The target is the ribonuclease P protein component of an Omnitrophica bacterium, possibly a single domain of it. Ribonuclease P trims the 5′ leader from precursor tRNA. The site spans a helix, neighbouring strands and loops rich in lysine and arginine. The binder is a nanobody, numbered sequentially along its chain rather than by an antibody scheme. All structures and binding outcomes here are computed, and none is measured.

Target sequence: MQFKKGRAVSIRSRKEIEKIIQESKKYRTNNFLVSVRRNNSEEMRYAIVIPKKKIKKAVPRSRLRRLLREALFTRSLKLKGNDILCLVIRPLDVKGLDFQDVYRELNVVLDKIGNSN

Starting nanobody sequence: QVQLVESGGGSVQAGGSLRLSCAASGNTDLLRIMGWFRQAPGKEREGVAALDLLFDSTYYADSVKGRFTVSLDNAKNTVYLQMNSLKPEDTALYYCAALELGGSSGPFDPDEYDYWGQGTQVTVSA

Backbone model:
Amino acid sequence: MQFKKGRAVSIRSRKEIEKIIQESKKYRTNNFLVSVRRNNSEEMRYAIVIPKKKIKKAVPRSRLRRLLREALFTRSLKLKGNDILCLVIRPLDVKGLDFQDVYRELNVVLDKIGNSN
Amino acid sequence: QVQLVESGGGSVQAGGSLRLSCAASGNTDLLRIMGWFRQAPGKEREGVAALDLLFDSTYYADSVKGRFTVSLDNAKNTVYLQMNSLKPEDTALYYCAALELGGSSGPFDPDEYDYWGQGTQVTVSA
């Protein structure tokens, strides 16, 4: 029996986030930059970075973080064995944004990650 | 590409203040650090102040701490260097520089910066 989602671990260290940015293959969408590197574990490790320059207010940032996290977790089995950093690179209006909008945009690049392995 | 345009340089007496501006244009989505460097005649270019746009950190050279402040006007995509209590030793050509994501870790290594402005002269008389 298979679960729909694999294991996932949040990357919280600034030092580790900087390492991923420096050492990773990068995939760009209109609003996101996704940095990817292989890890030596059986799980997806992830970080979501939303700079205040891009989304100034805390409530919209928290909501977007949840949407991005859910999108990554939906694909966590495919992303197993990778460190994934998702960075917001443009201002966007979070109020009208839903899970499907975020998921569709991210999936353009998430599909490519398995192809490089 | 990214273009950087400095302004605000000039002459001032010791103890005075100046505010430098650096307007960034072009594809600025991936800029990580915007920094200020300076070069006096016969000296190497040195880092002065920097702003990490990803983590909102600021960095200052020891020689300017407490006197200089770097800040961002997000709406204008412009970084400022407020220079107070200026000294003759601050006389230099001041450069704005920008570093994209994926660069080195050091905010004051000029070799790591991807884009440079033309420079603006600051002259501090005794």

Each mutant is made from, and compared with, the best design so far, called the template. Mutations are always in the binder.

With Asn27Arg and Leu54Thr, the predicted hold of the binder on the target loosens. In CDR2, Leu54 lies against the target's strand residues Val49 and Leu87, whereas the smaller, polar threonine reaches only Leu87. In CDR1, Asn27 grazes the target's Arg28, and arginine finds no lasting partner. Poorer hydrophobic cover or added charge repulsion could be responsible, despite new packing by the binder's Arg32 and Phe55. The starting design remains the template.

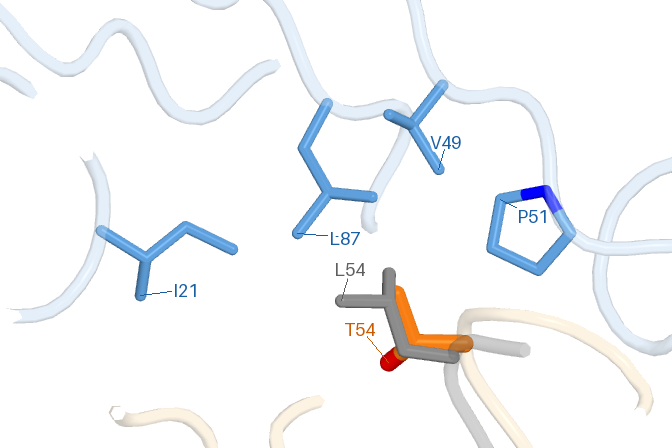
Leu54Thr near target Ile21, Val49, Pro51 and Leu87, with the old side chain gray, the new one orange and target residues blue. These views use one predicted model apiece and draw its polar contacts as dashes; only those that persist from model to model count as bonds in the text.

For the Leu30Val, Ser57Tyr mutant, the computed affinity declines sharply. In the template, Leu30 of CDR1 rests on the target's Ile89, and Ser57 of CDR2 hydrogen-bonds to the target's Arg14. Valine shortens one side chain and tyrosine greatly enlarges the other, but the mutant cannot be placed reliably, so its contacts are unknown. Both mutations are discarded.

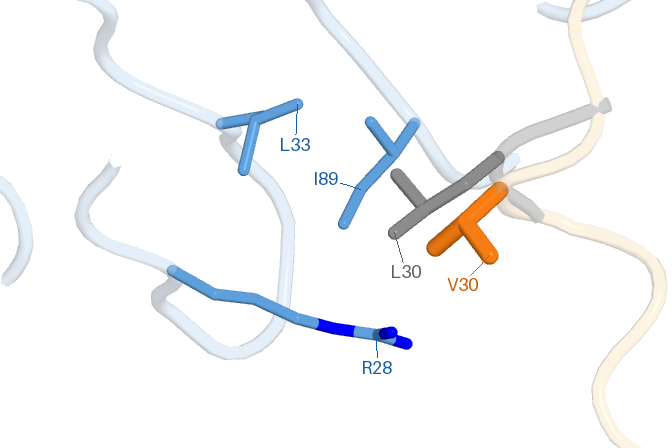
Leu30Val with target Arg28, Leu33 and Ile89.

The binder is altered by Asn27Ser, Arg32Lys and Leu101Arg. Its modelled grip is greatly loosened, and its position becomes uncertain. Arg32 of CDR1 normally forms a salt bridge with the target's Glu18, while Leu101 of CDR3 covers the target's Ile21 and Leu87. A charge on that hydrophobic patch is plausibly costly, although the three mutations cannot be separated. None is kept.

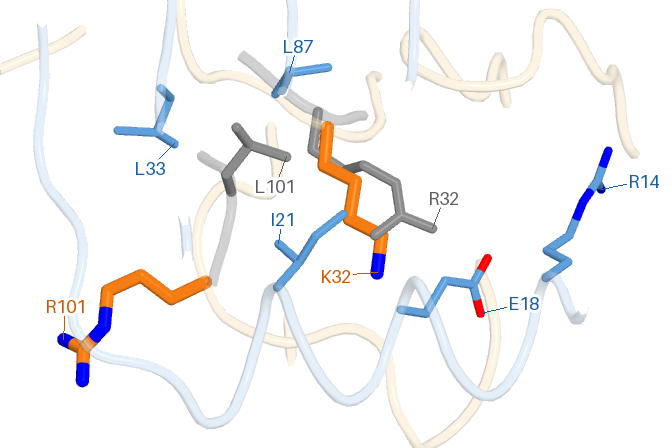
Arg32Lys and Leu101Arg with target Arg14, Glu18, Ile21, Leu33 and Leu87.

Note on Ser105Pro: predicted binding stays put. This CDR3 serine only brushes the target's Gln22, and proline makes similarly slight contact with Glu18 and Gln22. The binder's Phe55 loses its packing on the target's Ile17 and Glu18 without evident net cost. The template is unchanged.

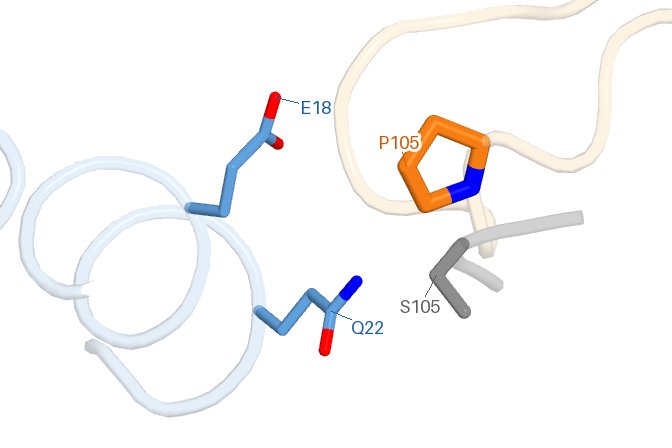
Ser105Pro with target Glu18 and Gln22.

With Arg32Tyr, the computed hold loosens markedly. Tyrosine cannot reproduce the salt bridge to the target's Glu18 and apparently offers too little in exchange, though no dependable model of the complex is available to confirm this. Arg32 stays.

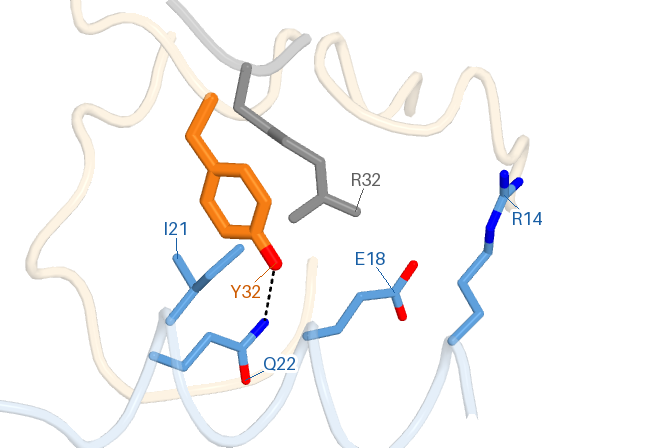
Arg32Tyr with target Arg14, Glu18, Ile21 and Gln22.

For the Gly103Arg mutant, the predicted affinity improves. Glycine and arginine at this CDR3 position both merely skim the target's Gln22, and the binder's Phe55 stops packing on the target's Glu18. The contacts do not explain the gain, although replacing glycine may restrict the loop's flexibility. This mutant becomes the template.

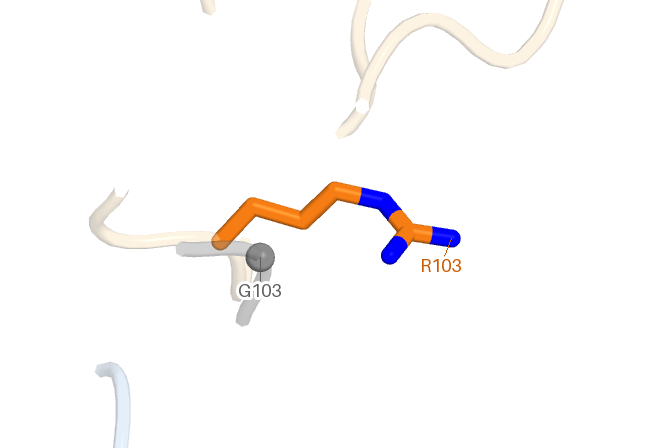
Gly103Arg, with no target residue near enough to be drawn.

The binder is altered by Leu53Ile, Phe55Leu and Ser104Asp. Its predicted grip is much weakened, with no trustworthy binding geometry. In the template, the binder's Leu53 leans on the target's Lys53, Phe55 lies against the target's helix at Arg14 and Ile17, and Ser104 is peripheral. Reshaping two packing residues of CDR2 may spoil the fit, but no single cause is isolated. All three mutations are dropped.

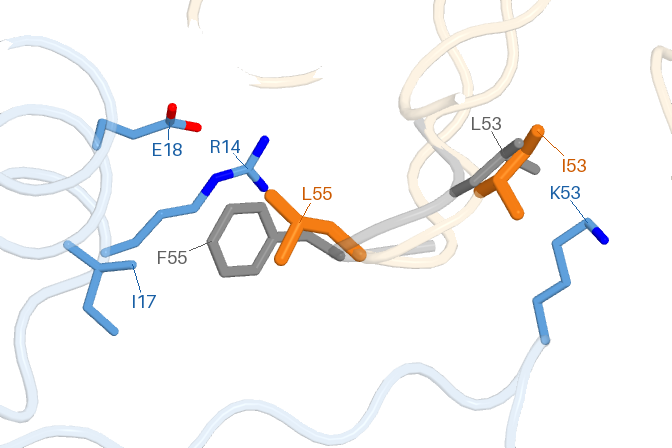
Phe55Leu and Leu53Ile, laid onto the template's pose, with target Arg14, Ile17, Glu18 and Lys53.

Note on Asp52Asn: computed binding goes down. Asp52 of CDR2 forms a salt bridge with the target's Arg14 while lying near the like-charged Glu18. Neutral asparagine hydrogen-bonds to Glu18 but gives up the bridge, which appears to be a poor trade in this template. The binder's Asp29 and Leu53 also lose packing, while Phe55 gains some. The mutation is not adopted.

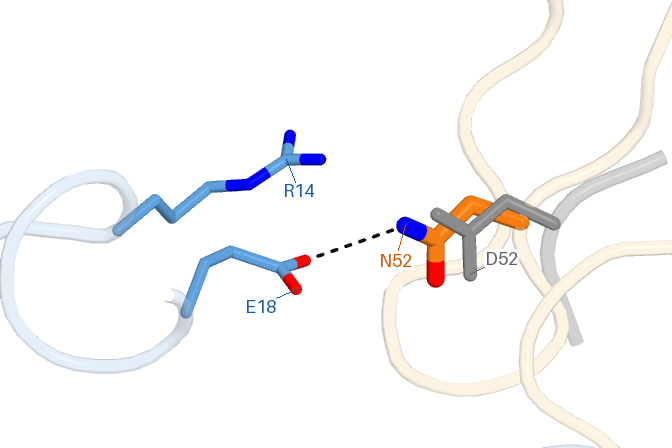
Asp52Asn with target Arg14 and Glu18.

With Asp29Glu and Tyr59Trp, the modelled hold loosens. Asp29 of CDR1 forms salt bridges with the target's Arg28 and Arg90, packs against Arg90 and makes a backbone hydrogen bond with Lys54. The longer glutamate retains only the bridges. In CDR2, tryptophan lacks the hydroxyl of Tyr59 and loses the hydrogen bond to the target's Arg14. Either loss could matter, and the template stands.

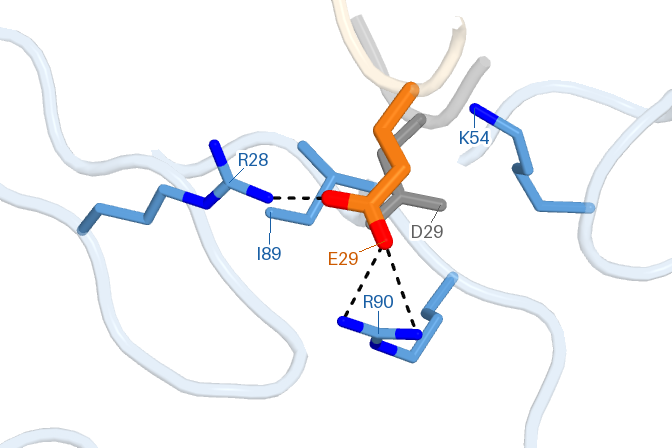
Asp29Glu with target Arg28, Lys54, Ile89 and Arg90.

For the Arg32Trp mutant, the predicted affinity holds steady. The salt bridge to the target's Glu18 disappears, but so does a positive charge beside the target's Arg14, and the indole spreads across the helix at Glu18, Ile21 and Gln22. This broad packing seems to compensate in a way that the smaller tyrosine ring could not. The binder's Leu54 slips off the target's Val49. Without a net gain, the template keeps Arg32.

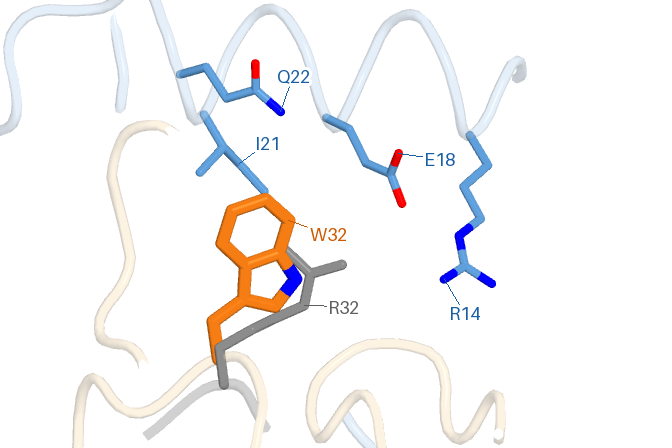
Arg32Trp with target Arg14, Glu18, Ile21 and Gln22.

The binder is altered by Ser57Thr. Its computed grip is kept essentially as it was. Threonine only grazes the target's Arg14, to which serine hydrogen-bonds, suggesting that this bond contributes little. Ser57 is retained.

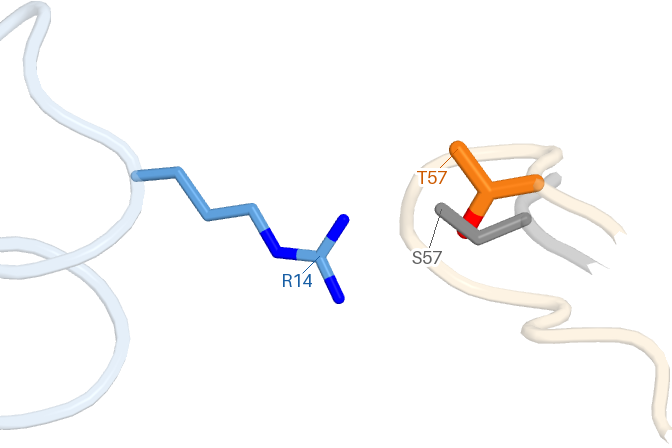
Ser57Thr with target Arg14.

Note on Arg32Trp, Leu101Val and Ser105Leu: predicted binding stays about level. Tryptophan again trades the salt bridge for packing, here on the target's Glu18 and Ile21. Valine stays on hydrophobic surface, touching the target's Leu33 instead of Ile21 and Leu87. Neither residue at binder position 105 makes a stable contact. The exchanges appear to balance, and the template is unchanged.

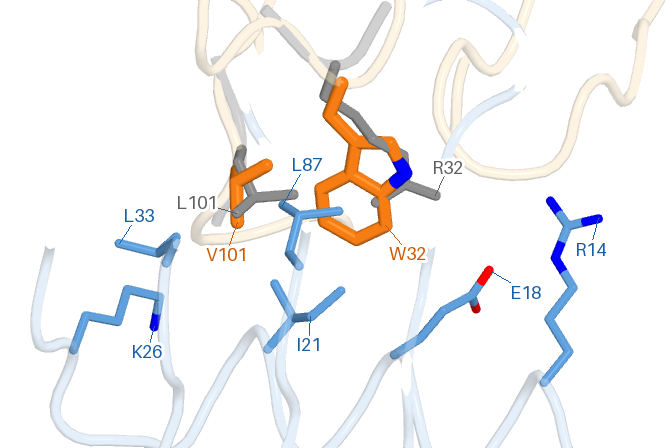
Leu101Val and Arg32Trp with target Arg14, Glu18, Ile21, Lys26, Leu33 and Leu87.

With Leu30Val alone, the predicted hold loosens severely. Valine no longer packs on the target's Ile89 and only brushes Arg28. The interface rearranges: the binder's Leu101 leaves the target's Ile21 for Ile89, and Asp29 loses packing on the target's Arg90. New polar contacts from the binder's Asp29 and Ser104 evidently do not compensate. Leucine's reach seems important, and its loss could suffice to explain the earlier result with Ser57Tyr. Leu30 stays.

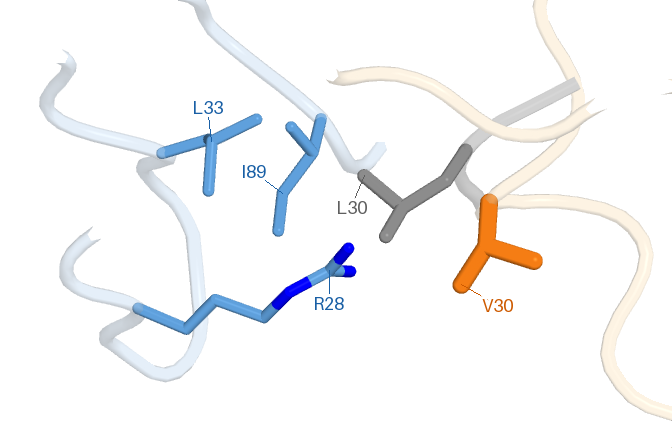
Leu30Val with target Arg28, Leu33 and Ile89.

For the Phe55Tyr, Asp56Glu, Arg103Lys mutant, the computed affinity declines steeply, and the binder's placement is in doubt. A hydroxyl is added to the ring that meets the target's Arg14 and Ile17, and the CDR2 acid resting against the target's Lys52 is lengthened. Arg103 has little contact to lose. A close fit around CDR2 may be disturbed, but the cause is unresolved. None is carried forward.

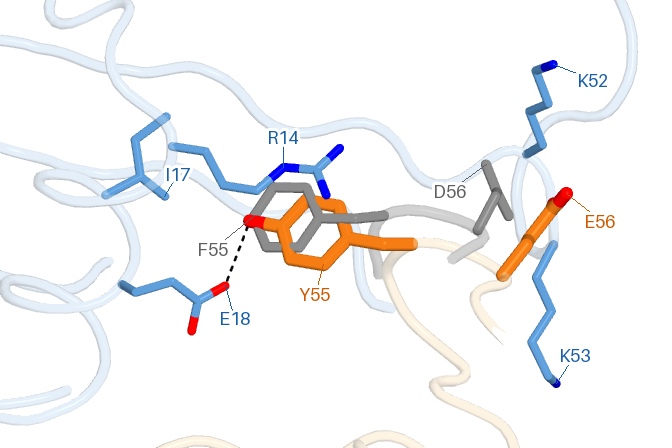
Phe55Tyr and Asp56Glu with target Arg14, Ile17, Glu18, Lys52 and Lys53.

The binder is altered by Leu101Met and Ser104Asn. Its modelled grip is thereby loosened. Methionine keeps contact with the target's Leu87 but loses Ile21, while asparagine, like serine, scarcely meets the target's Gln22. The unbranched, flexible methionine may fill the hydrophobic patch less well, though it is not tested alone. Both mutations are set aside.

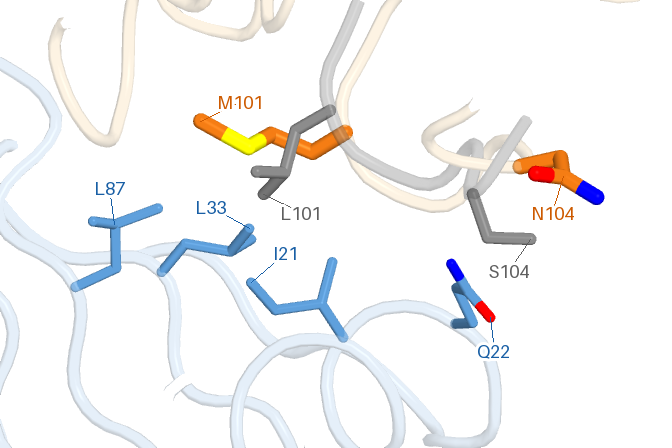
Leu101Met and Ser104Asn with target Ile21, Gln22, Leu33 and Leu87.

Note on Leu101Val, Ser104Lys and Ser105Leu: predicted binding goes up. Valine packs on the target's Leu33 and Leu87, giving up Ile21. Lys104 lightly touches the target's Gln22, and Leu105 skims Glu18 and Gln22. The binder's Phe55 takes over from Leu54 on the target's Val49, and the binder's Arg32 and Asp52 both lose their charge interactions with the target's Arg14. A reseating of the loops may underlie the gain, which cannot be assigned to one mutation. All three enter the template.

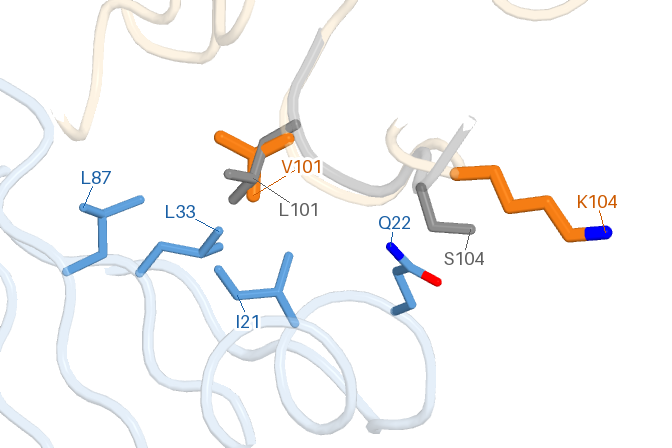
Leu101Val and Ser104Lys with target Ile21, Gln22, Leu33 and Leu87.

With Leu30Phe and Asp56His, the computed hold loosens drastically, and no credible complex emerges. Phenylalanine may be too bulky for the space beside the target's Ile89, and histidine removes a negative charge near the target's Lys52. Their effects cannot be told apart, and neither is kept.

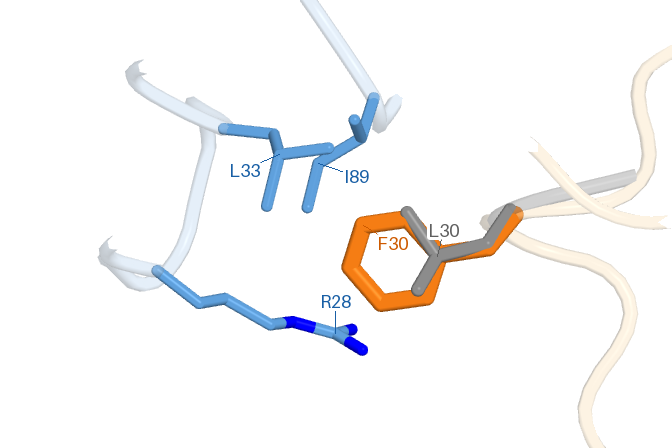
Leu30Phe, laid onto the template's pose, with target Arg28, Leu33 and Ile89.

For the Arg32Trp, Asp52Asn mutant, the predicted affinity improves. Tryptophan replaces the salt bridge with packing on the target's Glu18, Ile21 and Gln22, while asparagine hydrogen-bonds to Glu18. Nearby, the binder's Phe55 regains the target's Glu18, Ser57 bonds to Arg14 again, and Val101 shifts from Leu87 to Ile21. Singly, in an earlier template, Arg32Trp is neutral and Asp52Asn unfavorable. Here Asp52 has already lost its salt bridge, so neutralizing it probably costs little, and asparagine may supply the polar partner that Glu18 loses with Arg32. Both mutations are kept.

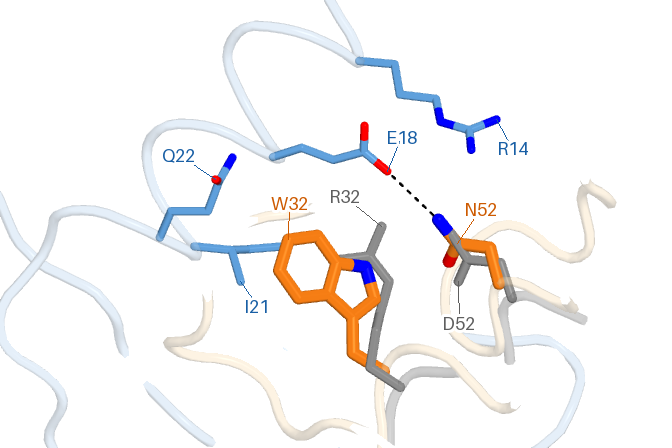
Arg32Trp and Asp52Asn with target Arg14, Glu18, Ile21 and Gln22.

This mutant is the best design overall, carrying Arg32Trp, Asp52Asn, Leu101Val, Gly103Arg, Ser104Lys and Ser105Leu. Its interface is modelled with confidence, and it is predicted to bind far better than the starting nanobody.

Final sequence: QVQLVESGGGSVQAGGSLRLSCAASGNTDLLWIMGWFRQAPGKEREGVAALNLLFDSTYYADSVKGRFTVSLDNAKNTVYLQMNSLKPEDTALYYCAALEVGRKLGPFDPDEYDYWGQGTQVTVSA

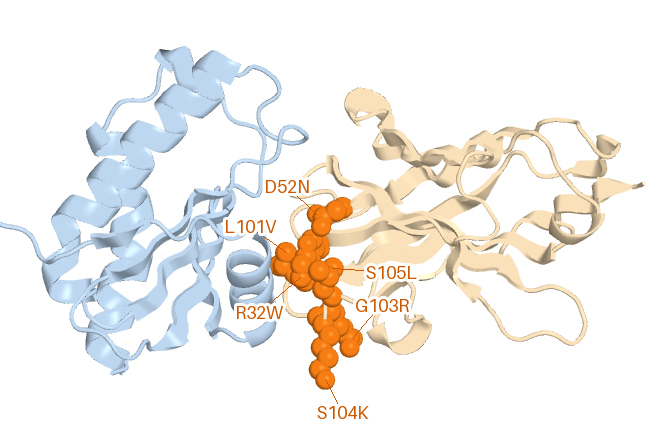
The final complex, with the target pale blue, the binder pale orange and side chains that differ from the start as orange spheres.

Against this target, the predictions favor a hydrophobic centre with fitted polar contacts around it. The clearest requirement is leucine at binder position 30, reaching the target's Leu33 and Ile89. The binder's Leu54, Phe55 and a branched aliphatic residue at 101 cover the target's Leu87, Val49, Leu33 and Ile21. On the target's helix, the preferred arrangement is tryptophan at binder position 32 with asparagine at 52 bonding to Glu18, a pairing tested only with the revised CDR3.

Among the basic residues, the final model keeps the binder's Asp29 between the target's Arg28 and Arg90, and Asp56 against the target's Lys52. The target's Lys53 is held by the binder's Leu53 and by framework residues Leu72, Asn74 and Asn77, which are never varied. Binder positions 103 to 105 accept larger side chains, with Leu105 finally meeting the target's Glu18 and Gln22, and position 57 tolerates threonine.

The predictions argue against valine at binder position 30, tyrosine at 32, and neutralizing Asp52 while it still pairs with the target's Arg14. Less firmly, because the evidence comes from combined mutations, they discourage arginine or methionine at 101, threonine at 54, phenylalanine at 30, and even conservative changes at 29, 53, 55, 56 and 59.